Minibinder variants against a bacterial methyltransferase DNA binding domain

A histidine on a helix, with an aspartate beside it and an isoleucine one turn along, is the landmark of this site, which also takes in a nearby acidic loop. The target is a bacterial methylated-DNA-[protein]-cysteine S-methyltransferase DNA binding domain-containing protein.

Target sequence: MPDSPYPLTGDAAARAVRNVVLLVPPGSVLSYGDVAELAGLSSARLAARIMSRGLAGDDVAWWRIVRADGSLPDHLQIAAREHYVNEGTPLKDTDAHLVQVAMSAARWDDPPDDFAVPAG

Starting minibinder, 67 residues: SKEEQERLIEILKKQFEKILPEASEDQKKEYIKNAAELMRREGVPEETVQEVVQYMLTLMVSHLANQ

Backbone model:
């Protein structure tokens, strides 16, 4: 059966985001836009909402999903820093954030092609 | 190093000031706890950790009084 041409919503979107996040290896990250694309979502904002509301699960590596510029919301940056240090994630040298991921070096560029989850 | 500790402290203070109007009270409290733990891990003397925590708590109390 061909994949659905329509973007995922609701619980299916949350599950698809979870499947993407679970595969990102330590030391690599994706943007919310990357996650939306891989999970078949309509927007990066939906992926960000799913992550921020914990809908992908409280056991996922949330720090591996960041904004396109490599930043996270300010209140999460201390906890994320500890994870990036432990995982060896490439970081930018910046005074604008406590921590900011160097996306050109850290972006996961080898996700499996069969990862996209069809609706239903 | 001592220079790295001072930079960390300045970043943490500025970041807390930015989250103050938008974060929930629980998020602010968690930030303060995490900031103290980070400063200690980076070797910041406890007296200095306490000064930074008191600064953040003072801002939080002042912000609550204005709501």

All structures and binding effects described here are computed, and none has been measured.

Binder helix 1 initially runs from target loop residues D93 and L98 to target D74 and H75, while binder helix 2 lies along target H75, I78, R81 and E82. Each mutant carries substitutions in the binder and is compared with the parent sequence, meaning the best design up to that point.

Mutant 1. I19N replaces a helix 1 isoleucine resting on target D74 and H75, and N34Y replaces a helix 2 asparagine against target I78. Computed binding goes down. The mutant has no reliable bound model, so lost nonpolar contact at 19 and crowding at 34 both remain possible causes.

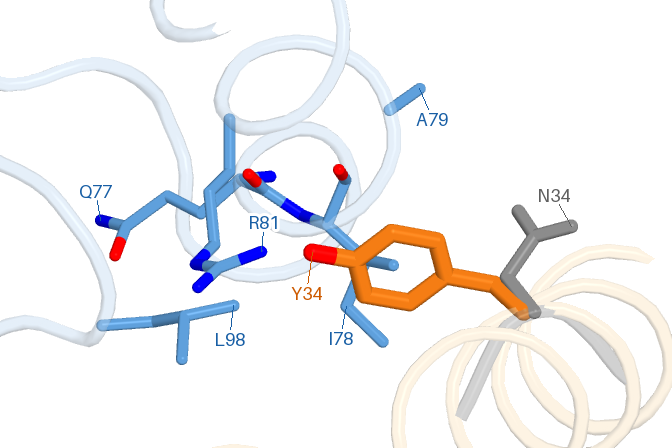
N34Y laid onto the parent's pose near target Q77, I78 and R81, with the old side chain gray, the new one orange and target residues blue. Dashes in these pictures mark polar contacts in a single prediction; the description keeps to bonds found in a majority of the models.

Mutant 2. Q27E puts an acid in place of the helix 2 glutamine that lies against target H75. Computed binding is essentially unchanged, and the parent sequence stays. Glutamate keeps the packing and adds a hydrogen bond to H75, so it seems to serve as a stand-in of similar shape.

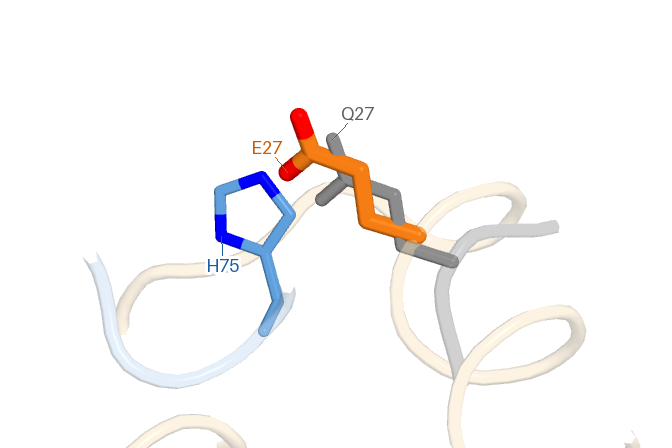
Q27E beside target H75.

Mutant 3. Q27L makes the same neighbor of target H75 nonpolar. The substitution is predicted to diminish binding. The binder can no longer be placed with confidence, perhaps because this spot beside the histidine suits a group that can accept a hydrogen bond.

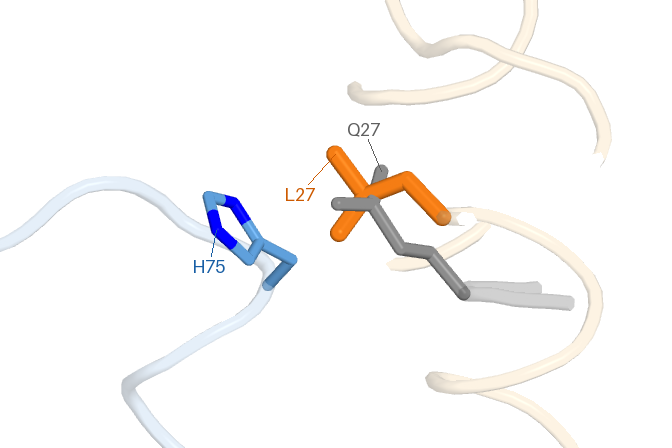
Q27L beside target H75.

Mutant 4. On helix 1, R7K changes the arginine paired with target D93, and I11E changes the isoleucine against target L98. Together they send computed binding down, and no dependable pose emerges. Glutamate may be repelled by the acidic loop, but its effect cannot be separated from that of the lysine.

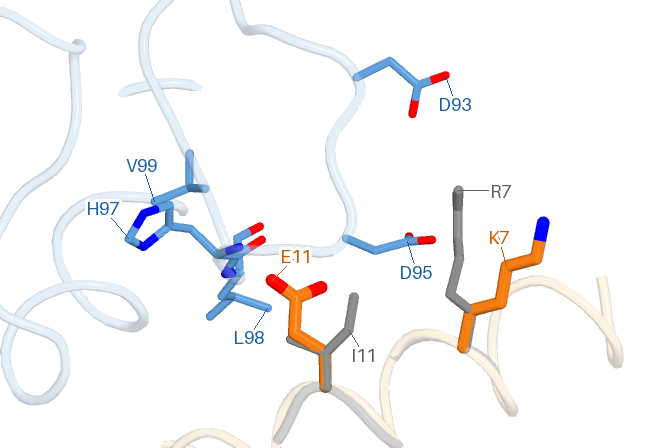
R7K and I11E laid onto the parent's pose near target D93, D95 and L98.

Mutant 5. N34Q lengthens the helix 2 amide touching target I78 by one methylene. Computed binding goes up, and N34Q enters the parent sequence. Glutamine still leans on I78, while binder R41 loses its salt bridge to target E82. The extra reach may improve the fit, though the contacts alone do not explain the gain.

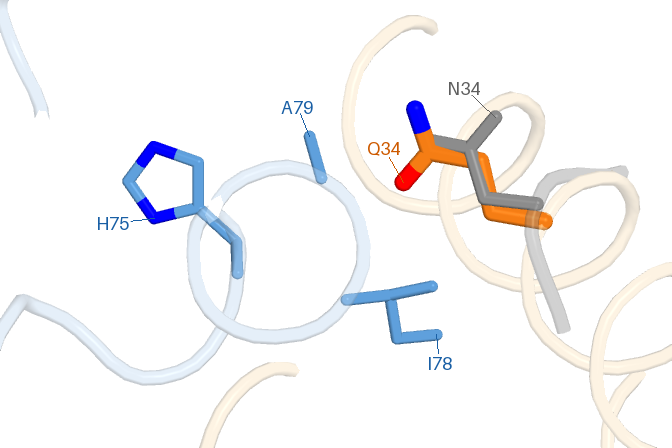
N34Q with target H75, I78 and A79.

Mutant 6. K18R replaces a helix 1 lysine that, in the current parent sequence, only grazes target D74 and A96. This is predicted to boost binding and is carried forward. Arginine lies against D74, forms a salt bridge with it and hydrogen bonds to the A96 backbone, and binder Q15 gains a hydrogen bond to D74. The broad guanidinium group probably helps by engaging the target's helix and loop at once.

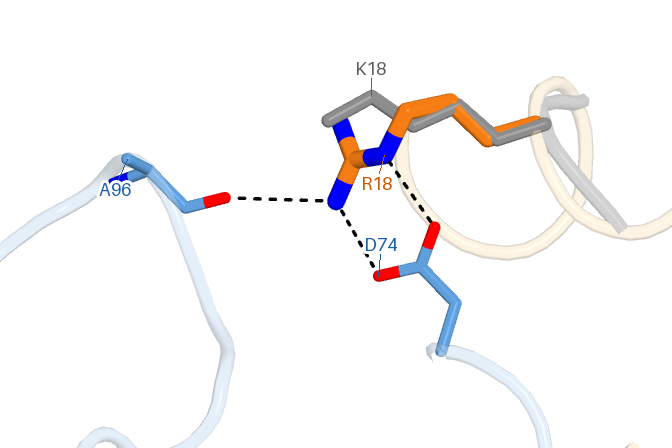
K18R with target D74 and A96.

Mutant 7. L38E puts a charge on helix 2 where leucine sits among target I78, R81 and L98. Computed binding goes down sharply. Glutamate forms a salt bridge with R81 and still meets I78, but both it and binder L12 lose target L98, and the links from binder R7 to target D93 and binder Q15 to target D74 lose their salt bridge and hydrogen bond, respectively. One new ion pair apparently cannot pay for a charge in this nonpolar cluster.

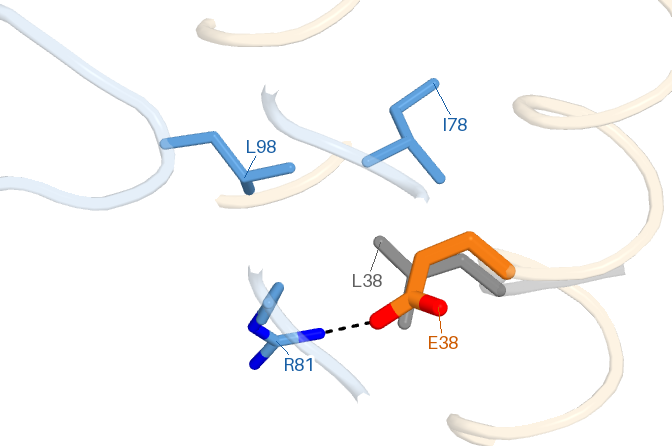
L38E with target I78, R81 and L98.

Mutant 8. I19R swaps the helix 1 isoleucine on target D74 and H75 for a long cation. It is predicted to diminish binding greatly, and the model settles on no convincing complex. Despite the nearby acid, this position likely needs compact nonpolar packing.

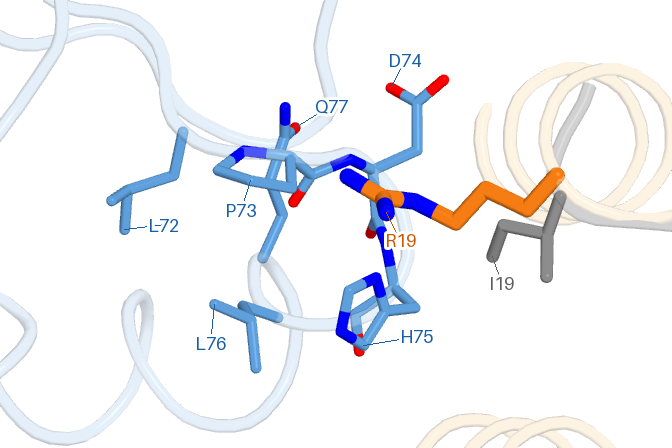
I19R laid onto the parent's pose near target D74, H75 and Q77.

Mutant 9. I11R alters the helix 1 contact with target D95 and L98, while Y31H alters the helix 2 ring against target H75 and I78. Computed binding goes far down, leaving no trustworthy pose. Both substitutions make a packing residue more polar, and either could be responsible.

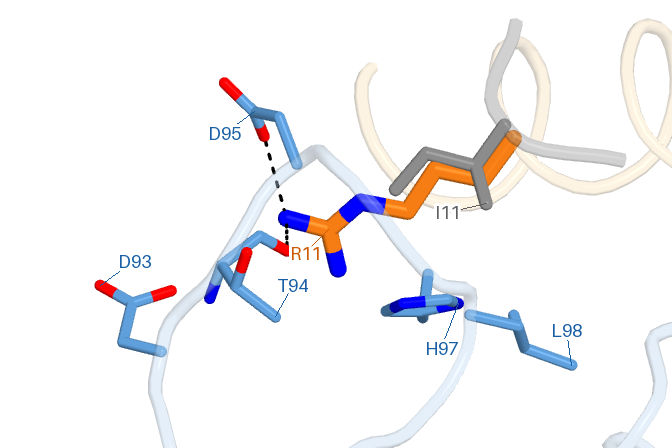
I11R with target D93, D95 and L98.

Mutant 10. R18D reverses the charge that engages target D74 and A96, and A35Y enlarges a helix 2 alanine that just brushes target I78. The pair is predicted to diminish binding severely. With the pose uncertain, repulsion from D74 and crowding by the tyrosine are both plausible.

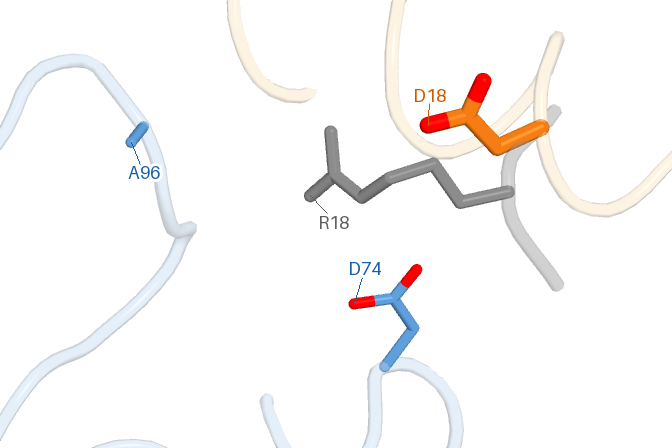
R18D with target D74 and A96.

Mutant 11. A23N changes an alanine in the loop between binder helices 1 and 2 that has no consistent target contact. Q27T shortens the glutamine that, in this parent sequence, both touches and hydrogen bonds to target H75. Computed binding goes up, and both substitutions are kept. Binder N23 now supplies the hydrogen bond to H75 and T27 the packing, while binder Y31 loses its H75 contact. Dividing the work may suit the histidine, but neither substitution can be credited alone.

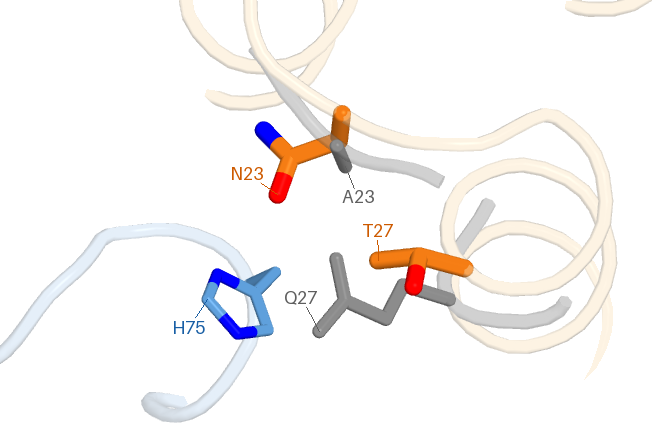
A23N and Q27T around target H75.

Mutant 12. T27K exchanges that threonine against target H75 for lysine. Computed binding goes down. Lysine still touches H75 and binder N23 adds packing there, so the contacts offer no clear explanation. A flexible positive side chain may simply be a poorer neighbor for the histidine.

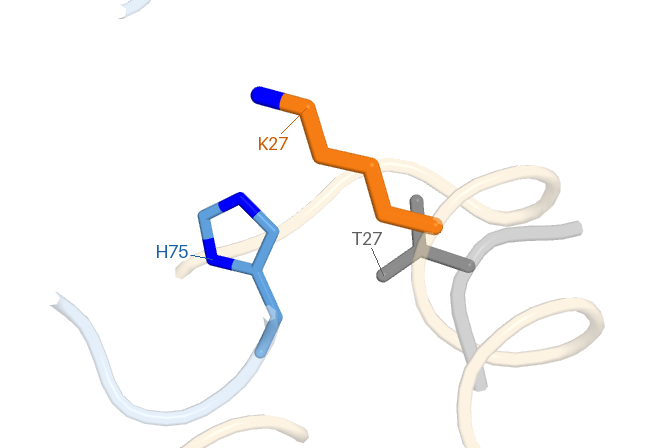
T27K beside target H75.

Mutant 13. Q15N shortens the helix 1 glutamine that packs against and hydrogen bonds to both target D74 and Q77. The result is a steep drop in computed binding. Of those contacts, asparagine keeps only the hydrogen bond to Q77, suggesting that the amide needs glutamine's reach to serve both partners.

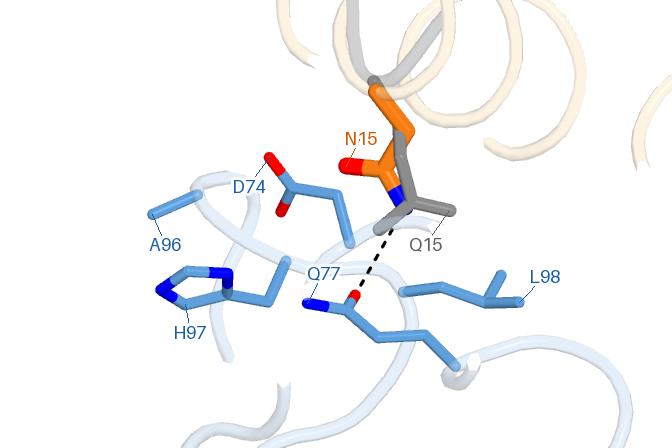
Q15N with target D74, Q77 and L98.

Mutant 14. R7Y replaces the helix 1 arginine that now forms salt bridges with target D93 and D95 and a hydrogen bond to the target T94 backbone. It is predicted to diminish binding markedly. The binder adopts a different pose, with tyrosine against target R53, so arginine probably helps hold the helix at the acidic loop.

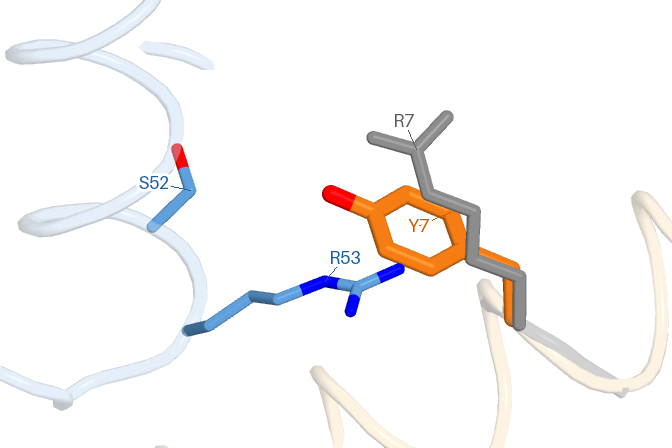
R7Y near target S52 and R53, with the parent binder laid onto the new pose.

Mutant 15. On helix 1, L8F enlarges a leucine that scarcely reaches target L98, and L12I reshapes one that contacts target I78 and L98. Computed binding goes down a long way. Both new residues meet L98, but position 12 loses I78, binder R7 loses target D93, and binder R18 loses target A96. Either substitution may shift how the helix sits.

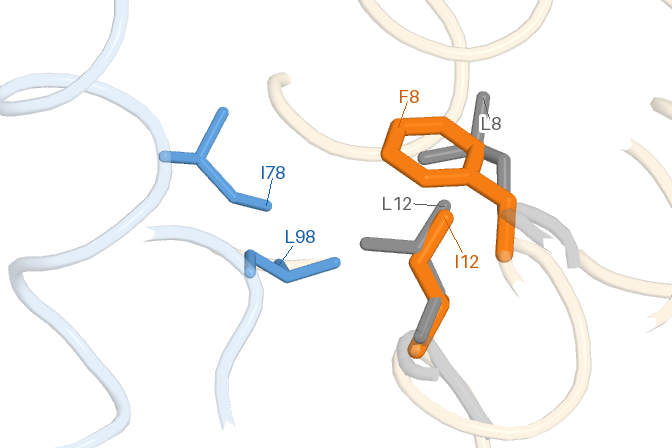
L8F and L12I with target I78 and L98.

Mutant 16. N23L replaces the loop asparagine hydrogen bonded to target H75, and D26S changes a helix 2 residue with no lasting target contact. This combination is predicted to diminish binding strongly. Leucine rests on H75 without the hydrogen bond, and binder Q15 and R18 lose some of their hold on target D74. The missing amide is a likely cause, although D26S could also unsettle the start of the helix.

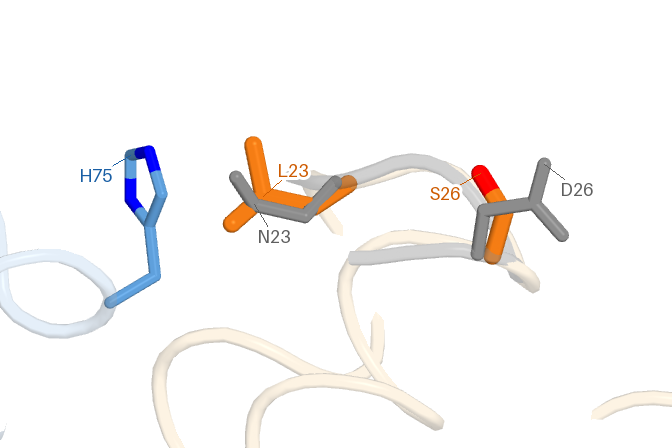
N23L and D26S with target H75.

Mutant 17. R18M substitutes a long neutral side chain for the arginine spanning target D74 and A96. Computed binding goes down steeply. Methionine only skims D74, binder Q15 loses its hydrogen bond there, and binder R7 lets go of target D93 and T94. Length seems insufficient without charge and hydrogen bond donors.

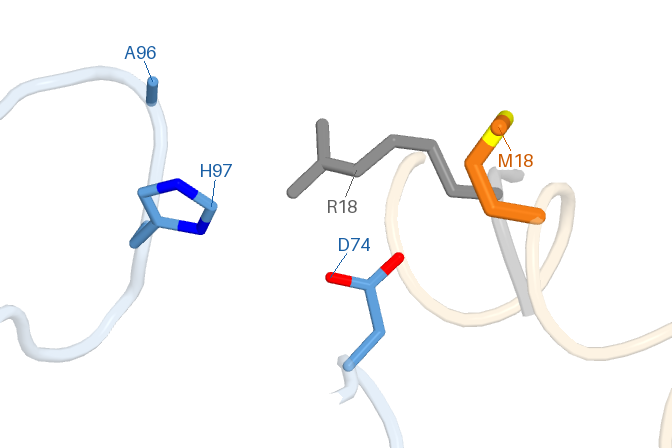
R18M with target D74, A96 and H97.

Mutant 18. L12N places a small amide where leucine contacts target I78 and L98. It is predicted to diminish binding by a wide margin. Asparagine hardly reaches either residue, and helix 1 contacts rearrange, with binder R7 losing target D93. This nonpolar patch probably needs a nonpolar partner.

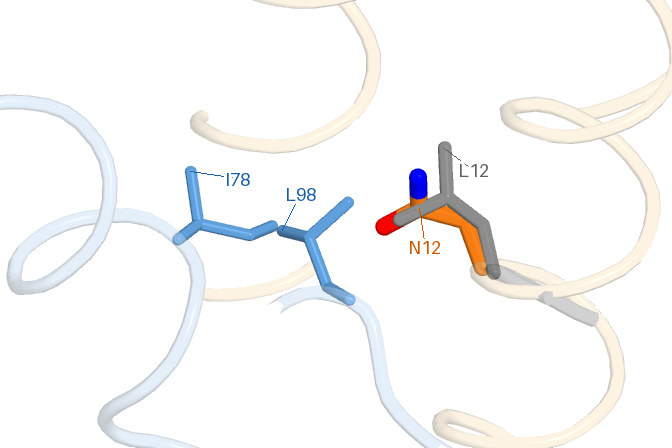
L12N with target I78 and L98.

Mutant 19. L12F puts an aromatic ring at the same contact with target I78 and L98. Computed binding goes down heavily. Phenylalanine meets both residues, but binder R7 loses its salt bridge to target D93, and binder I11 and Q15 lose packing against target D95 and Q77, respectively. The larger ring may push the rest of the helix out of place.

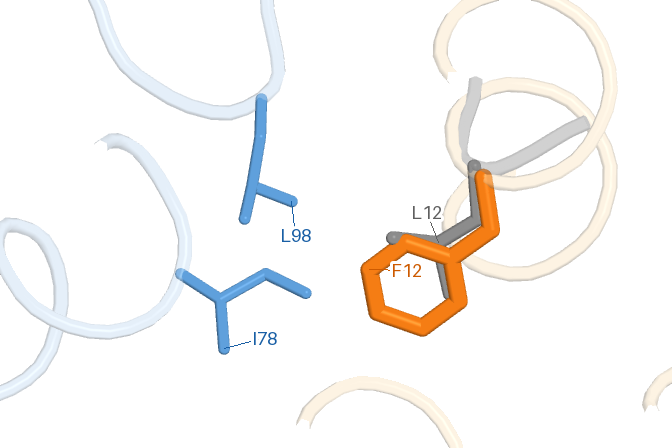
L12F with target I78 and L98.

The best design overall is mutant 11, which carries K18R, A23N, Q27T and N34Q and is predicted to bind far better than the start.

Final sequence: SKEEQERLIEILKKQFERILPENSEDTKKEYIKQAAELMRREGVPEETVQEVVQYMLTLMVSHLANQ

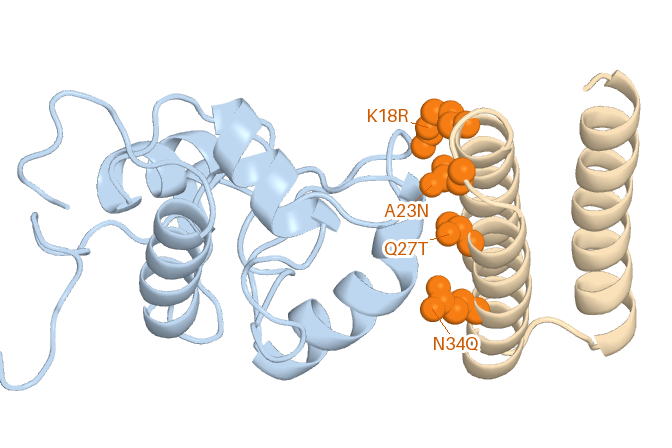
The final complex, with the target pale blue, the binder pale orange and the side chains from K18R, A23N, Q27T and N34Q as orange spheres.

The predictions favor a closely fitted nonpolar center over target I78 and L98, supplied by binder I11, L12, Y31 and L38, with glutamine at 34 alongside. Leucine suits position 12 better than either a polar or an aromatic side chain. Around that center, they favor polar groups that reach several partners: arginine at 7 for target D93, T94 and D95, glutamine at 15 for target D74 and Q77, and arginine at 18 for target D74 and the A96 backbone. Target H75 is best served by isoleucine at 19 and the pairing of asparagine at 23 with threonine at 27. Binder E42 adds a salt bridge to target R81, though its value is untested.

The predictions disfavor an acid at 38 or arginine at 19, even with an opposite charge nearby. They also argue against shortening the side chain at 15, removing the positive charge at 7 or 18, and placing leucine or lysine at 27. A new local contact is best weighed against what the rest of the interface gives up.